Q: The target is a YCII-related domain-containing protein from Actinomycetes: MYVIVFRYQAPLETVDSLKEAHYTHPEGVFAQGLAQVAGPLEPRRGGVVLAEGPREAVEAAVAADPFVTSGAATAEILCFRPTWRRGGADAGSS

The starting design is a 90-residue minibinder: SNYSPSELDFIKALEAFKKGLEADPQKASDPEQRAQLEGSLASHQARVAGIRAGDYSKIPAVRKFSPEAKRAVIKIYKEIIAIIKKKLAQ

Folding the sequences together gives this model.
């Protein structure tokens, strides 16, 4: 599982001009079906995407992101192993 | 010119970013905004230098772009660099 952290390198108005492209880019984490949860940081200096999929697919989708390709944001990809999850069956994770 | 869909998408993202920067009143007198502008400048300069040297590590999609599309990407990155430099000089 991956946590993708975007940190903005431009003012919010400039970032917002790319926001639709960020969500709709055909090679991005959303269109490729990798994203599970996404939202802005608070304070709004970046965004987070929780993603699942092959490492190479996640890396390629992040590299294709309009925020990254334009230089509007940097991206960090954190790979982690989920060992606990709320709502697991019979006191265990599913 | 006849760009592929992926070249068009890349170029459109760069043009949208450039237009946003042109409209934004961001000021280099604010220390946080100055640091953001300086980081952005270094990043865009490294991208232009990379394309010229055949190093696409930061922008891997560009490796397969036509020579015409690569020239267009460099041109827009250089326009972005010029805007950032102008803001830093204020």
């Amino acid at each position: 599982m991956y946590v993708i952290v975007f940190r903005y390198q431009a003012p919010l108005e400039t970032v917002d001009s790319l926001k639709e492209a960020h969500y709709t880019h055909p090679e991005g984490v959303f269109a490729q079906g990798l994203a599970q949860v996404a939202g802005p940081l608070e304070p709004r200096r970046g965004g987070v995407v929780l993603a699942e999929g092959p490492r190479e697919a996640v890396e390629a989708a992040v590299a294709a992101d309009p925020f990254v390709t334009s230089g509007a944001a940097t991206a960090e990809i954190l790979c982690f192993r989920p060992t606990w999850r709320r709502g697991g069956a019979d006191a265990g994770s599913s | 010119s006849n760009y592929s869909p992926s070249e068009l998408d890349f170029i459109k993202a760069l043009e949208a970013f450039k237009k946003g920067l042109e409209a934004d009143p961001q000021k280099a007198s604010d220390p946080e905004q100055r640091a953001q502008l300086e980081g952005s400048l270094a990043s865009h300069q490294a991208r232009v230098a990379g394309i010229r040297a055949g190093d696409y590590s930061k922008i891997p999609a560009v490796r397969k772009f036509s020579p015409e599309a690569k020239r267009a990407v460099i041109k827009i990155y250089k326009e972005i660099i010029a805007i950032i430099k102008k803001k830093l000089a204020q």

How does it sit on the target?

A: The predictions give it no reliable placement. All structures and effects on binding here are computed, so they are plausible estimates rather than measurements. Each mutant is built on and compared with the current lead, the best design so far, which at first is the starting design.

Q: What happens to binding when the binder carries glutamine 36 to phenylalanine?

A: Binding probably deteriorates. An aromatic ring replaces a polar amide in the binder's second helix, but neither version has a dependable pose, so contacts cannot explain the drop.

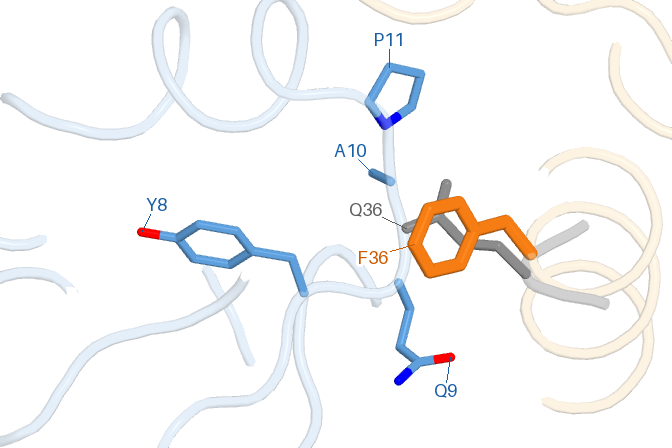
Glutamine 36 to phenylalanine, with the old side chain gray, the new one orange, and target Tyr8, Gln9, Ala10 and Pro11 blue. In every panel, a dashed line is a polar contact in that particular model; the text follows the consensus of the predictions, so the two can differ.

Q: After the glutamate 32 to leucine mutation, does binding go down?

A: Yes, it is predicted to go down. The second helix trades a negative charge for a hydrophobic side chain, and the binder's placement stays uncertain.

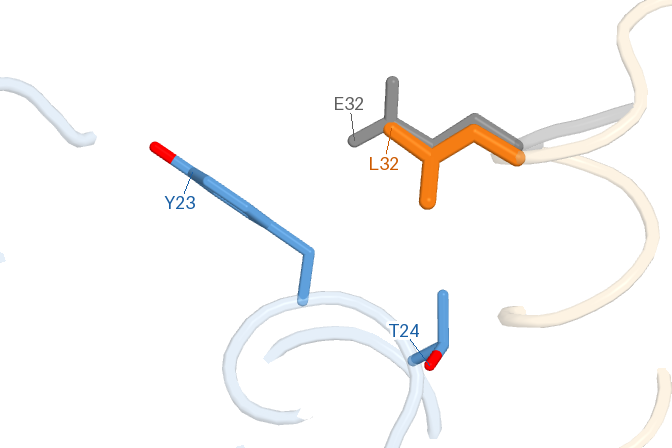
Glutamate 32 to leucine near target Tyr23 and Thr24, with the old binder laid onto the new pose.

Q: Does glutamate 32 to glutamine make the binder bind better?

A: No, it is expected to bind worse, again with no settled pose. Both replacements remove the charge of binder Glu32, which suggests that the charge is useful.

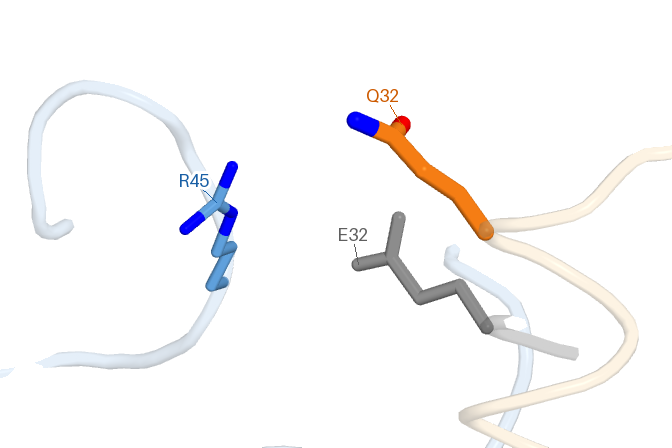
Glutamate 32 to glutamine, with target Arg45.

Q: What happens with alanine 13 to aspartate?

A: Binding probably stays level. The mutant does take a defined pose, with Asp13 in its first helix against target Pro66, but that brings no clear advantage and the mutation is not kept.

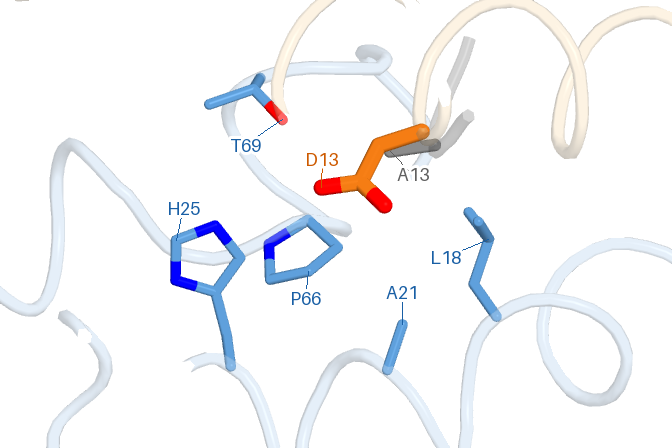
Alanine 13 to aspartate, with target Leu18, His25, Pro66 and Thr69.

Q: Does binding fall after leucine 14 to glutamine?

A: Yes, it probably falls. A hydrophobic side chain in the first helix becomes polar, though without a trustworthy pose no particular contact can be blamed.

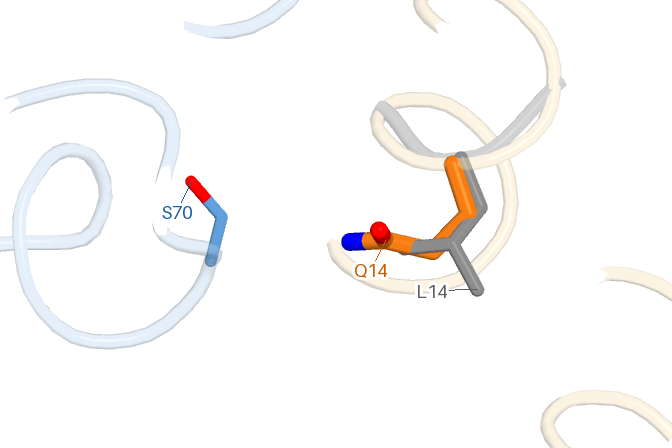
Leucine 14 to glutamine near target Ser70, with the old binder laid onto the new pose.

Q: Does serine 40 to threonine improve binding?

A: No, predicted binding is worse. Threonine keeps the hydroxyl and adds a methyl group in the second helix. How either version meets the target is unresolved.

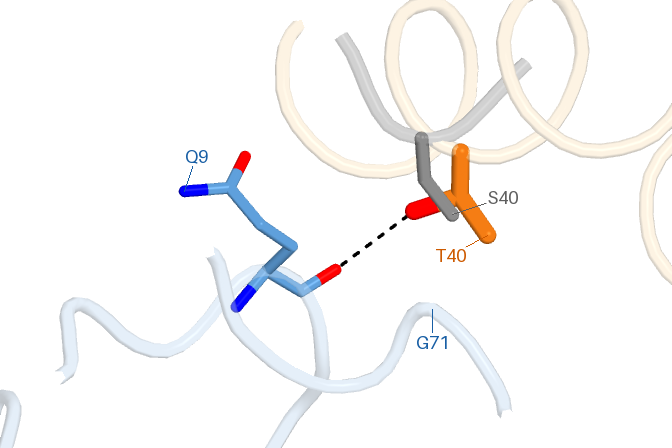
Serine 40 to threonine, with target Gln9 and Gly71.

Q: What does alanine 13 to tryptophan do to binding?

A: Binding probably weakens, and no clear pose emerges. Since aspartate is tolerated here, the much larger indole ring may simply be too bulky.

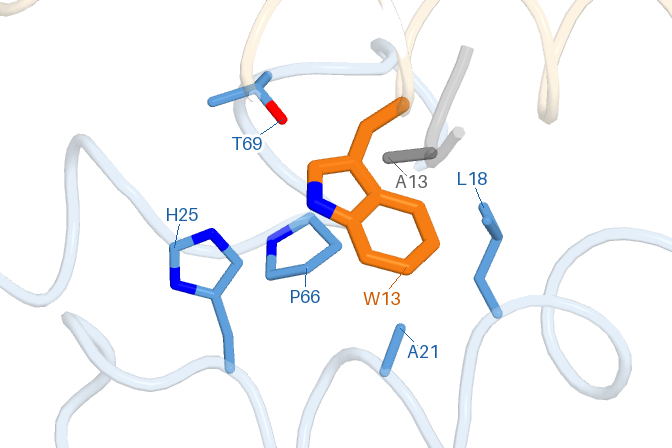
Alanine 13 to tryptophan, with target Leu18, His25, Pro66 and Thr69.

Q: After leucine 14 to tyrosine, does binding drop?

A: Yes, a drop is predicted, with placement still uncertain. Glutamine and tyrosine both add a polar group and change the shape, so this position may prefer an aliphatic side chain.

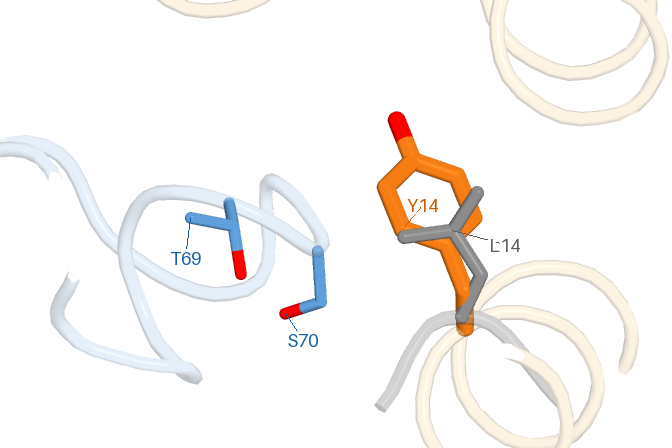
Leucine 14 to tyrosine, with target Thr69 and Ser70.

Q: Does arginine 47 to leucine help?

A: No, the mutant is predicted to bind worse. Its second helix loses a positive charge and a hydrogen-bond donor, but there is no reliable pose to show whether either matters. The starting design remains the current lead.

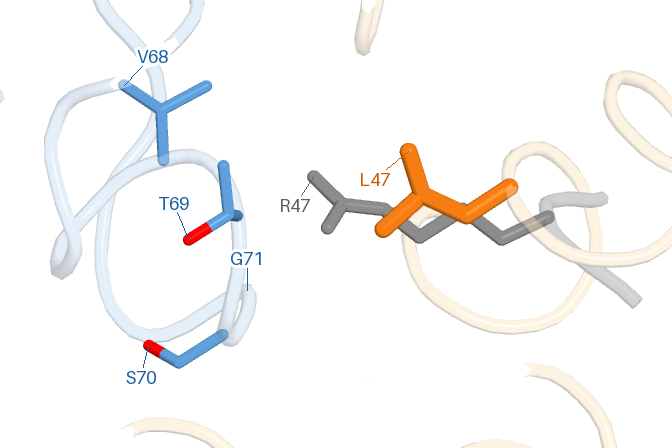
Arginine 47 to leucine, with target Val68, Thr69, Ser70 and Gly71.

Q: What happens when the binder carries aspartate 24 to asparagine?

A: Binding probably improves, and this mutant becomes the current lead. It has a defined pose, in which Asn24, in the loop after the first helix, rests against target Glu13 and hydrogen bonds to target Thr14. Asparagine is about the size of aspartate but neutral, so it plausibly relieves repulsion from that glutamate.

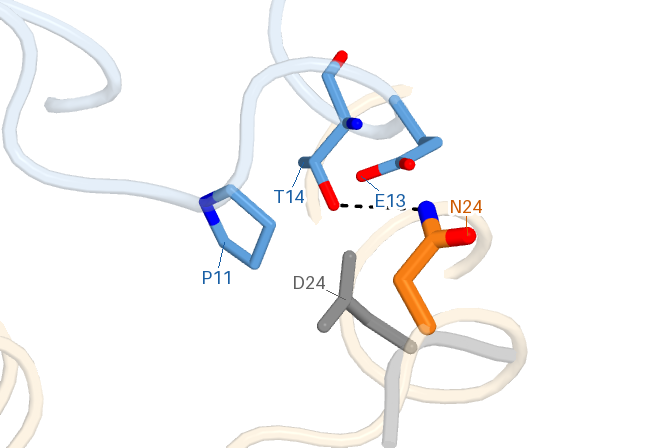
Aspartate 24 to asparagine, with target Pro11, Glu13 and Thr14.

Q: Does binding go down after phenylalanine 10 to tryptophan?

A: Yes, the predicted loss is large. In the current lead, Phe10 on the first helix lies against target Thr69. With tryptophan the binder has no dependable placement, perhaps because the larger ring does not fit that spot.

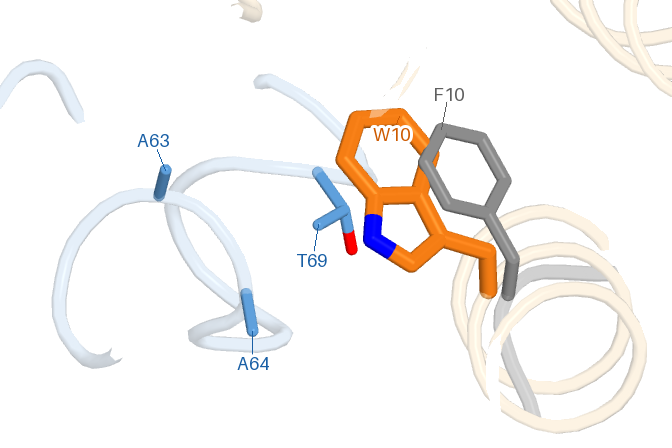
Phenylalanine 10 to tryptophan, with target Ala63, Ala64 and Thr69.

Q: Does glutamine 26 to alanine strengthen binding?

A: No, binding is expected to weaken. Binder Gln26, a loop residue, leans on target Pro11, and the pose becomes uncertain without it. Alanine is probably too short to cover the proline ring.

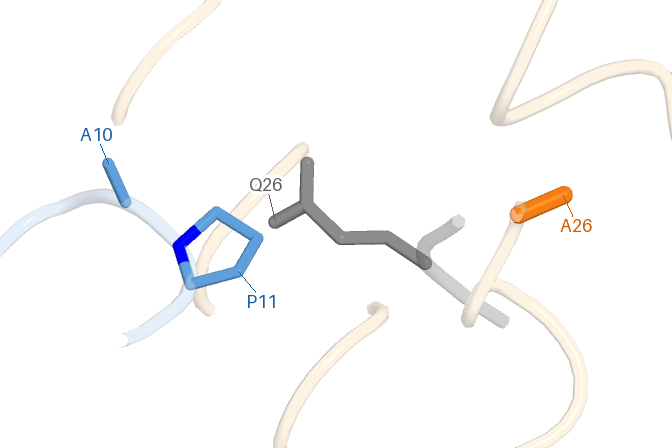
Glutamine 26 to alanine, with target Ala10 and Pro11.

Q: How does binding respond to glycine 20 to threonine?

A: It probably deteriorates sharply. The backbone of Gly20, in the binder's first helix, hydrogen bonds to target Thr14, whereas the mutant has no settled pose. Such a close approach may leave no room for a side chain.

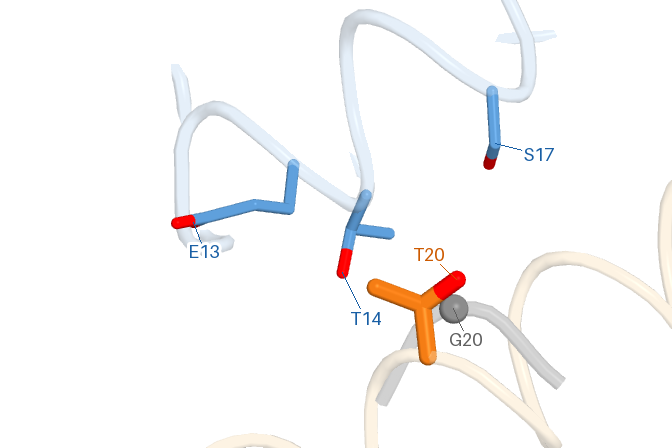
Glycine 20 to threonine, with target Glu13, Thr14 and Ser17.

Q: With Asn24 now in the binder, does serine 40 to threonine lower binding?

A: Yes, predicted binding goes down here too. Binder Ser40 only grazes target Gln9 and Gly71. Threonine gains a hydrogen bond to the backbone of Gln9, but binder Gln36 loses its own to the backbone of target Ala10. The new bond may come at the cost of the fit one helical turn away.

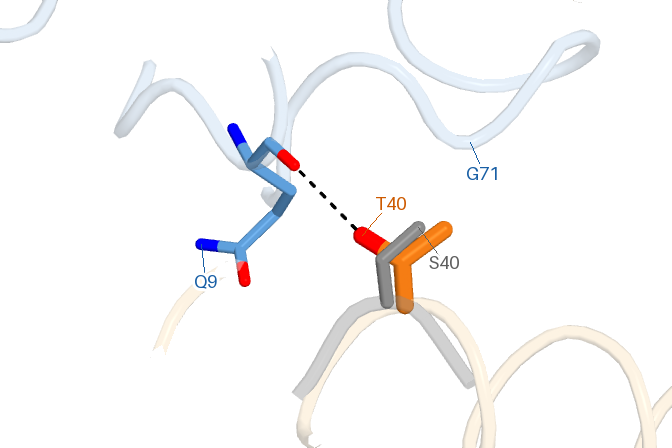
Serine 40 to threonine in the Asn24 binder, with target Gln9 and Gly71.

Q: Does glycine 20 to tyrosine give better binding?

A: No, it is predicted to be far worse. The defined pose disappears, and with it the backbone hydrogen bond to target Thr14. A small branched residue and a large aromatic one both do badly, which supports the idea that space here is tight.

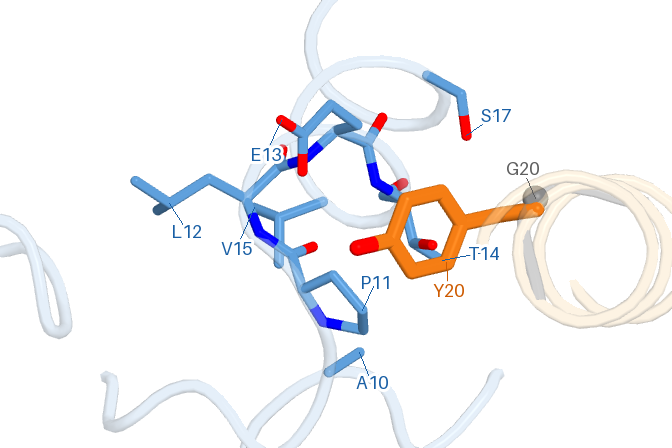
Glycine 20 to tyrosine near target Pro11, Glu13, Thr14 and Ser17, with the mutant laid onto the earlier design's pose.

Q: What happens to binding with aspartate 9 to arginine?

A: Binding probably improves greatly, making this the current lead, with Arg9 and Asn24. In the first helix, Asp9 only brushes target His25 and Pro26, while arginine settles against Pro26, although binder Ala13 eases off target Pro66. The longer side chain likely reaches this target loop better. The reversed charge may also help, but no salt bridge from Arg9 appears.

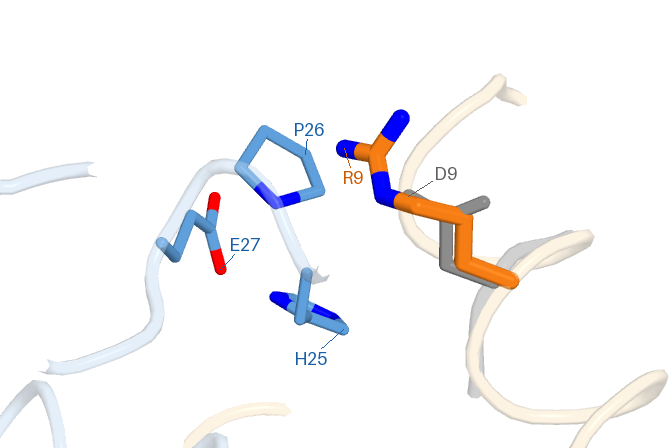
Aspartate 9 to arginine, with target His25, Pro26 and Glu27.

Q: On this lead, does leucine 14 to glutamine reduce binding?

A: Yes, computed binding falls steeply. Binder Leu14 sits against target Ser70, and the glutamine mutant cannot be placed reliably. As with the earlier mutations here, the likely cost is the loss of a well-fitting nonpolar surface.

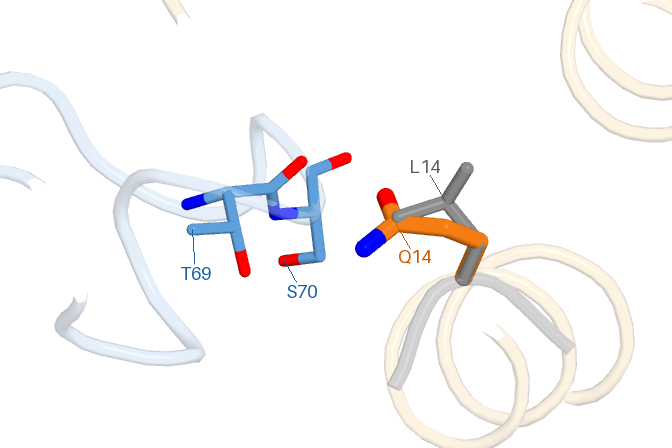
Leucine 14 to glutamine, with target Thr69 and Ser70.

Q: Does asparagine 24 to tyrosine make it bind better?

A: No, predicted binding stays about the same, so the binder keeps Asn24. Both residues contact target Pro11 and Glu13, but tyrosine lacks the hydrogen bond to target Thr14. Being uncharged beside Glu13 may therefore matter more than that bond, or the ring may compensate for it.

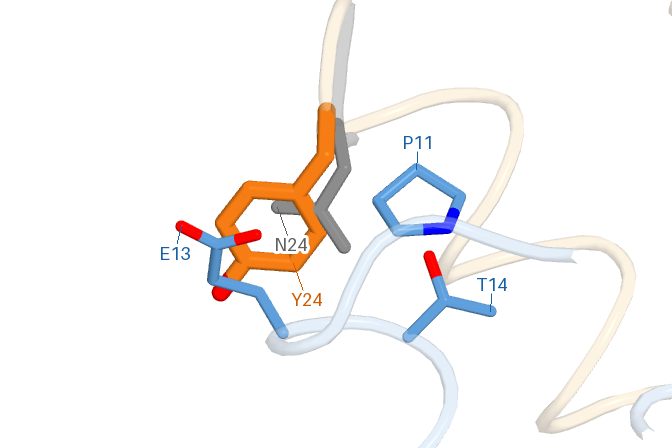
Asparagine 24 to tyrosine, with target Pro11, Glu13 and Thr14.

Q: What happens when the binder carries alanine 13 to isoleucine?

A: Binding probably improves, and the mutation is kept. Alanine only skims target Leu18, Pro66, Thr69 and Ser70, while isoleucine presses on Pro66, plausibly adding nonpolar surface without tryptophan's bulk.

Other contacts shift too and may contribute. Binder Arg9, Glu32 and Ser40 gain packing against target His25, Arg45 and Gln9, respectively. Binder Leu21 loses its packing on target Thr14, and binder Gln36 loses both its packing and its hydrogen bond with target Ala10.

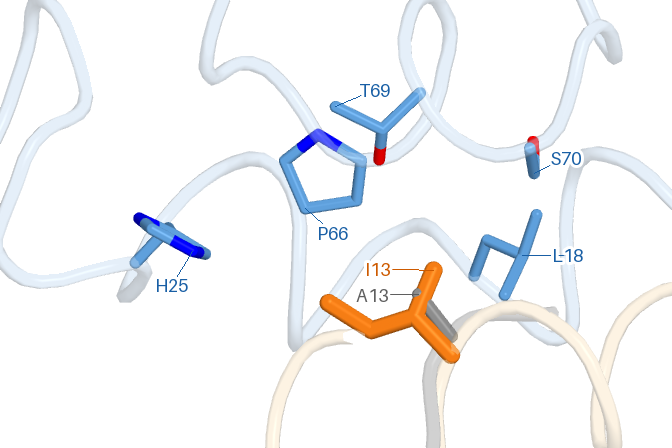
Alanine 13 to isoleucine, with target Leu18, His25, Pro66, Thr69 and Ser70.

Q: Which design comes out best overall?

A: The one combining aspartate 9 to arginine, alanine 13 to isoleucine and aspartate 24 to asparagine. It is predicted to bind far better than the starting design, with a confidently modelled interface.

Its sequence is: SNYSPSELRFIKILEAFKKGLEANPQKASDPEQRAQLEGSLASHQARVAGIRAGDYSKIPAVRKFSPEAKRAVIKIYKEIIAIIKKKLAQ

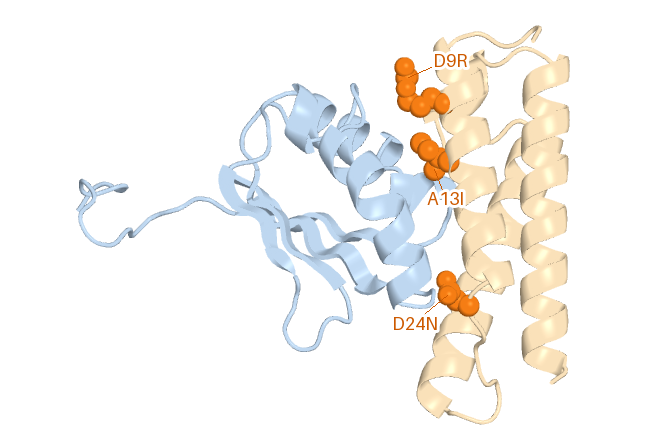
The whole final complex, with the target pale blue, the binder pale orange, and the changed side chains Arg9, Ile13 and Asn24 as orange spheres.

Q: What does this target want from a binder?

A: The predictions favor a closely fitted, largely nonpolar face on the first helix. Binder Phe10, Ile13 and Leu14 meet target Thr69, Pro66 and Ser70, respectively, and binder Phe17, which no mutant tests, lies across target Ala10, Thr14, Leu18, Ser70 and Ala72. At one end of this face, a long arginine at position 9 reaches target His25 and Pro26. At the other, glycine at 20 brings the backbone up to target Thr14. The following loop covers target Pro11, and does best with a neutral asparagine or tyrosine at 24 and glutamine at 26.

On the second helix they favor polar side chains. Binder Glu32 forms a salt bridge with target Arg45, and binder Ser40 and Ser43 hydrogen bond to target Gln9, the former through its backbone. Binder Gln36, His44 and Arg47 bond to the target backbone at Tyr8, Ser70 and Val68. Farther along, binder Pro60 touches target Ala63 and binder Tyr77 bonds to the backbone of target Thr69. The roles of positions 43, 44, 60 and 77 rest on modelled contacts alone.

The predictions argue against a side chain at binder position 20, tryptophan at 10 or 13, glutamine or tyrosine at 14, and aspartate at 9 or 24. They also disfavor trimming 26 to alanine, removing the charge at 32, threonine at 40, and hydrophobic replacements at 36 or 47.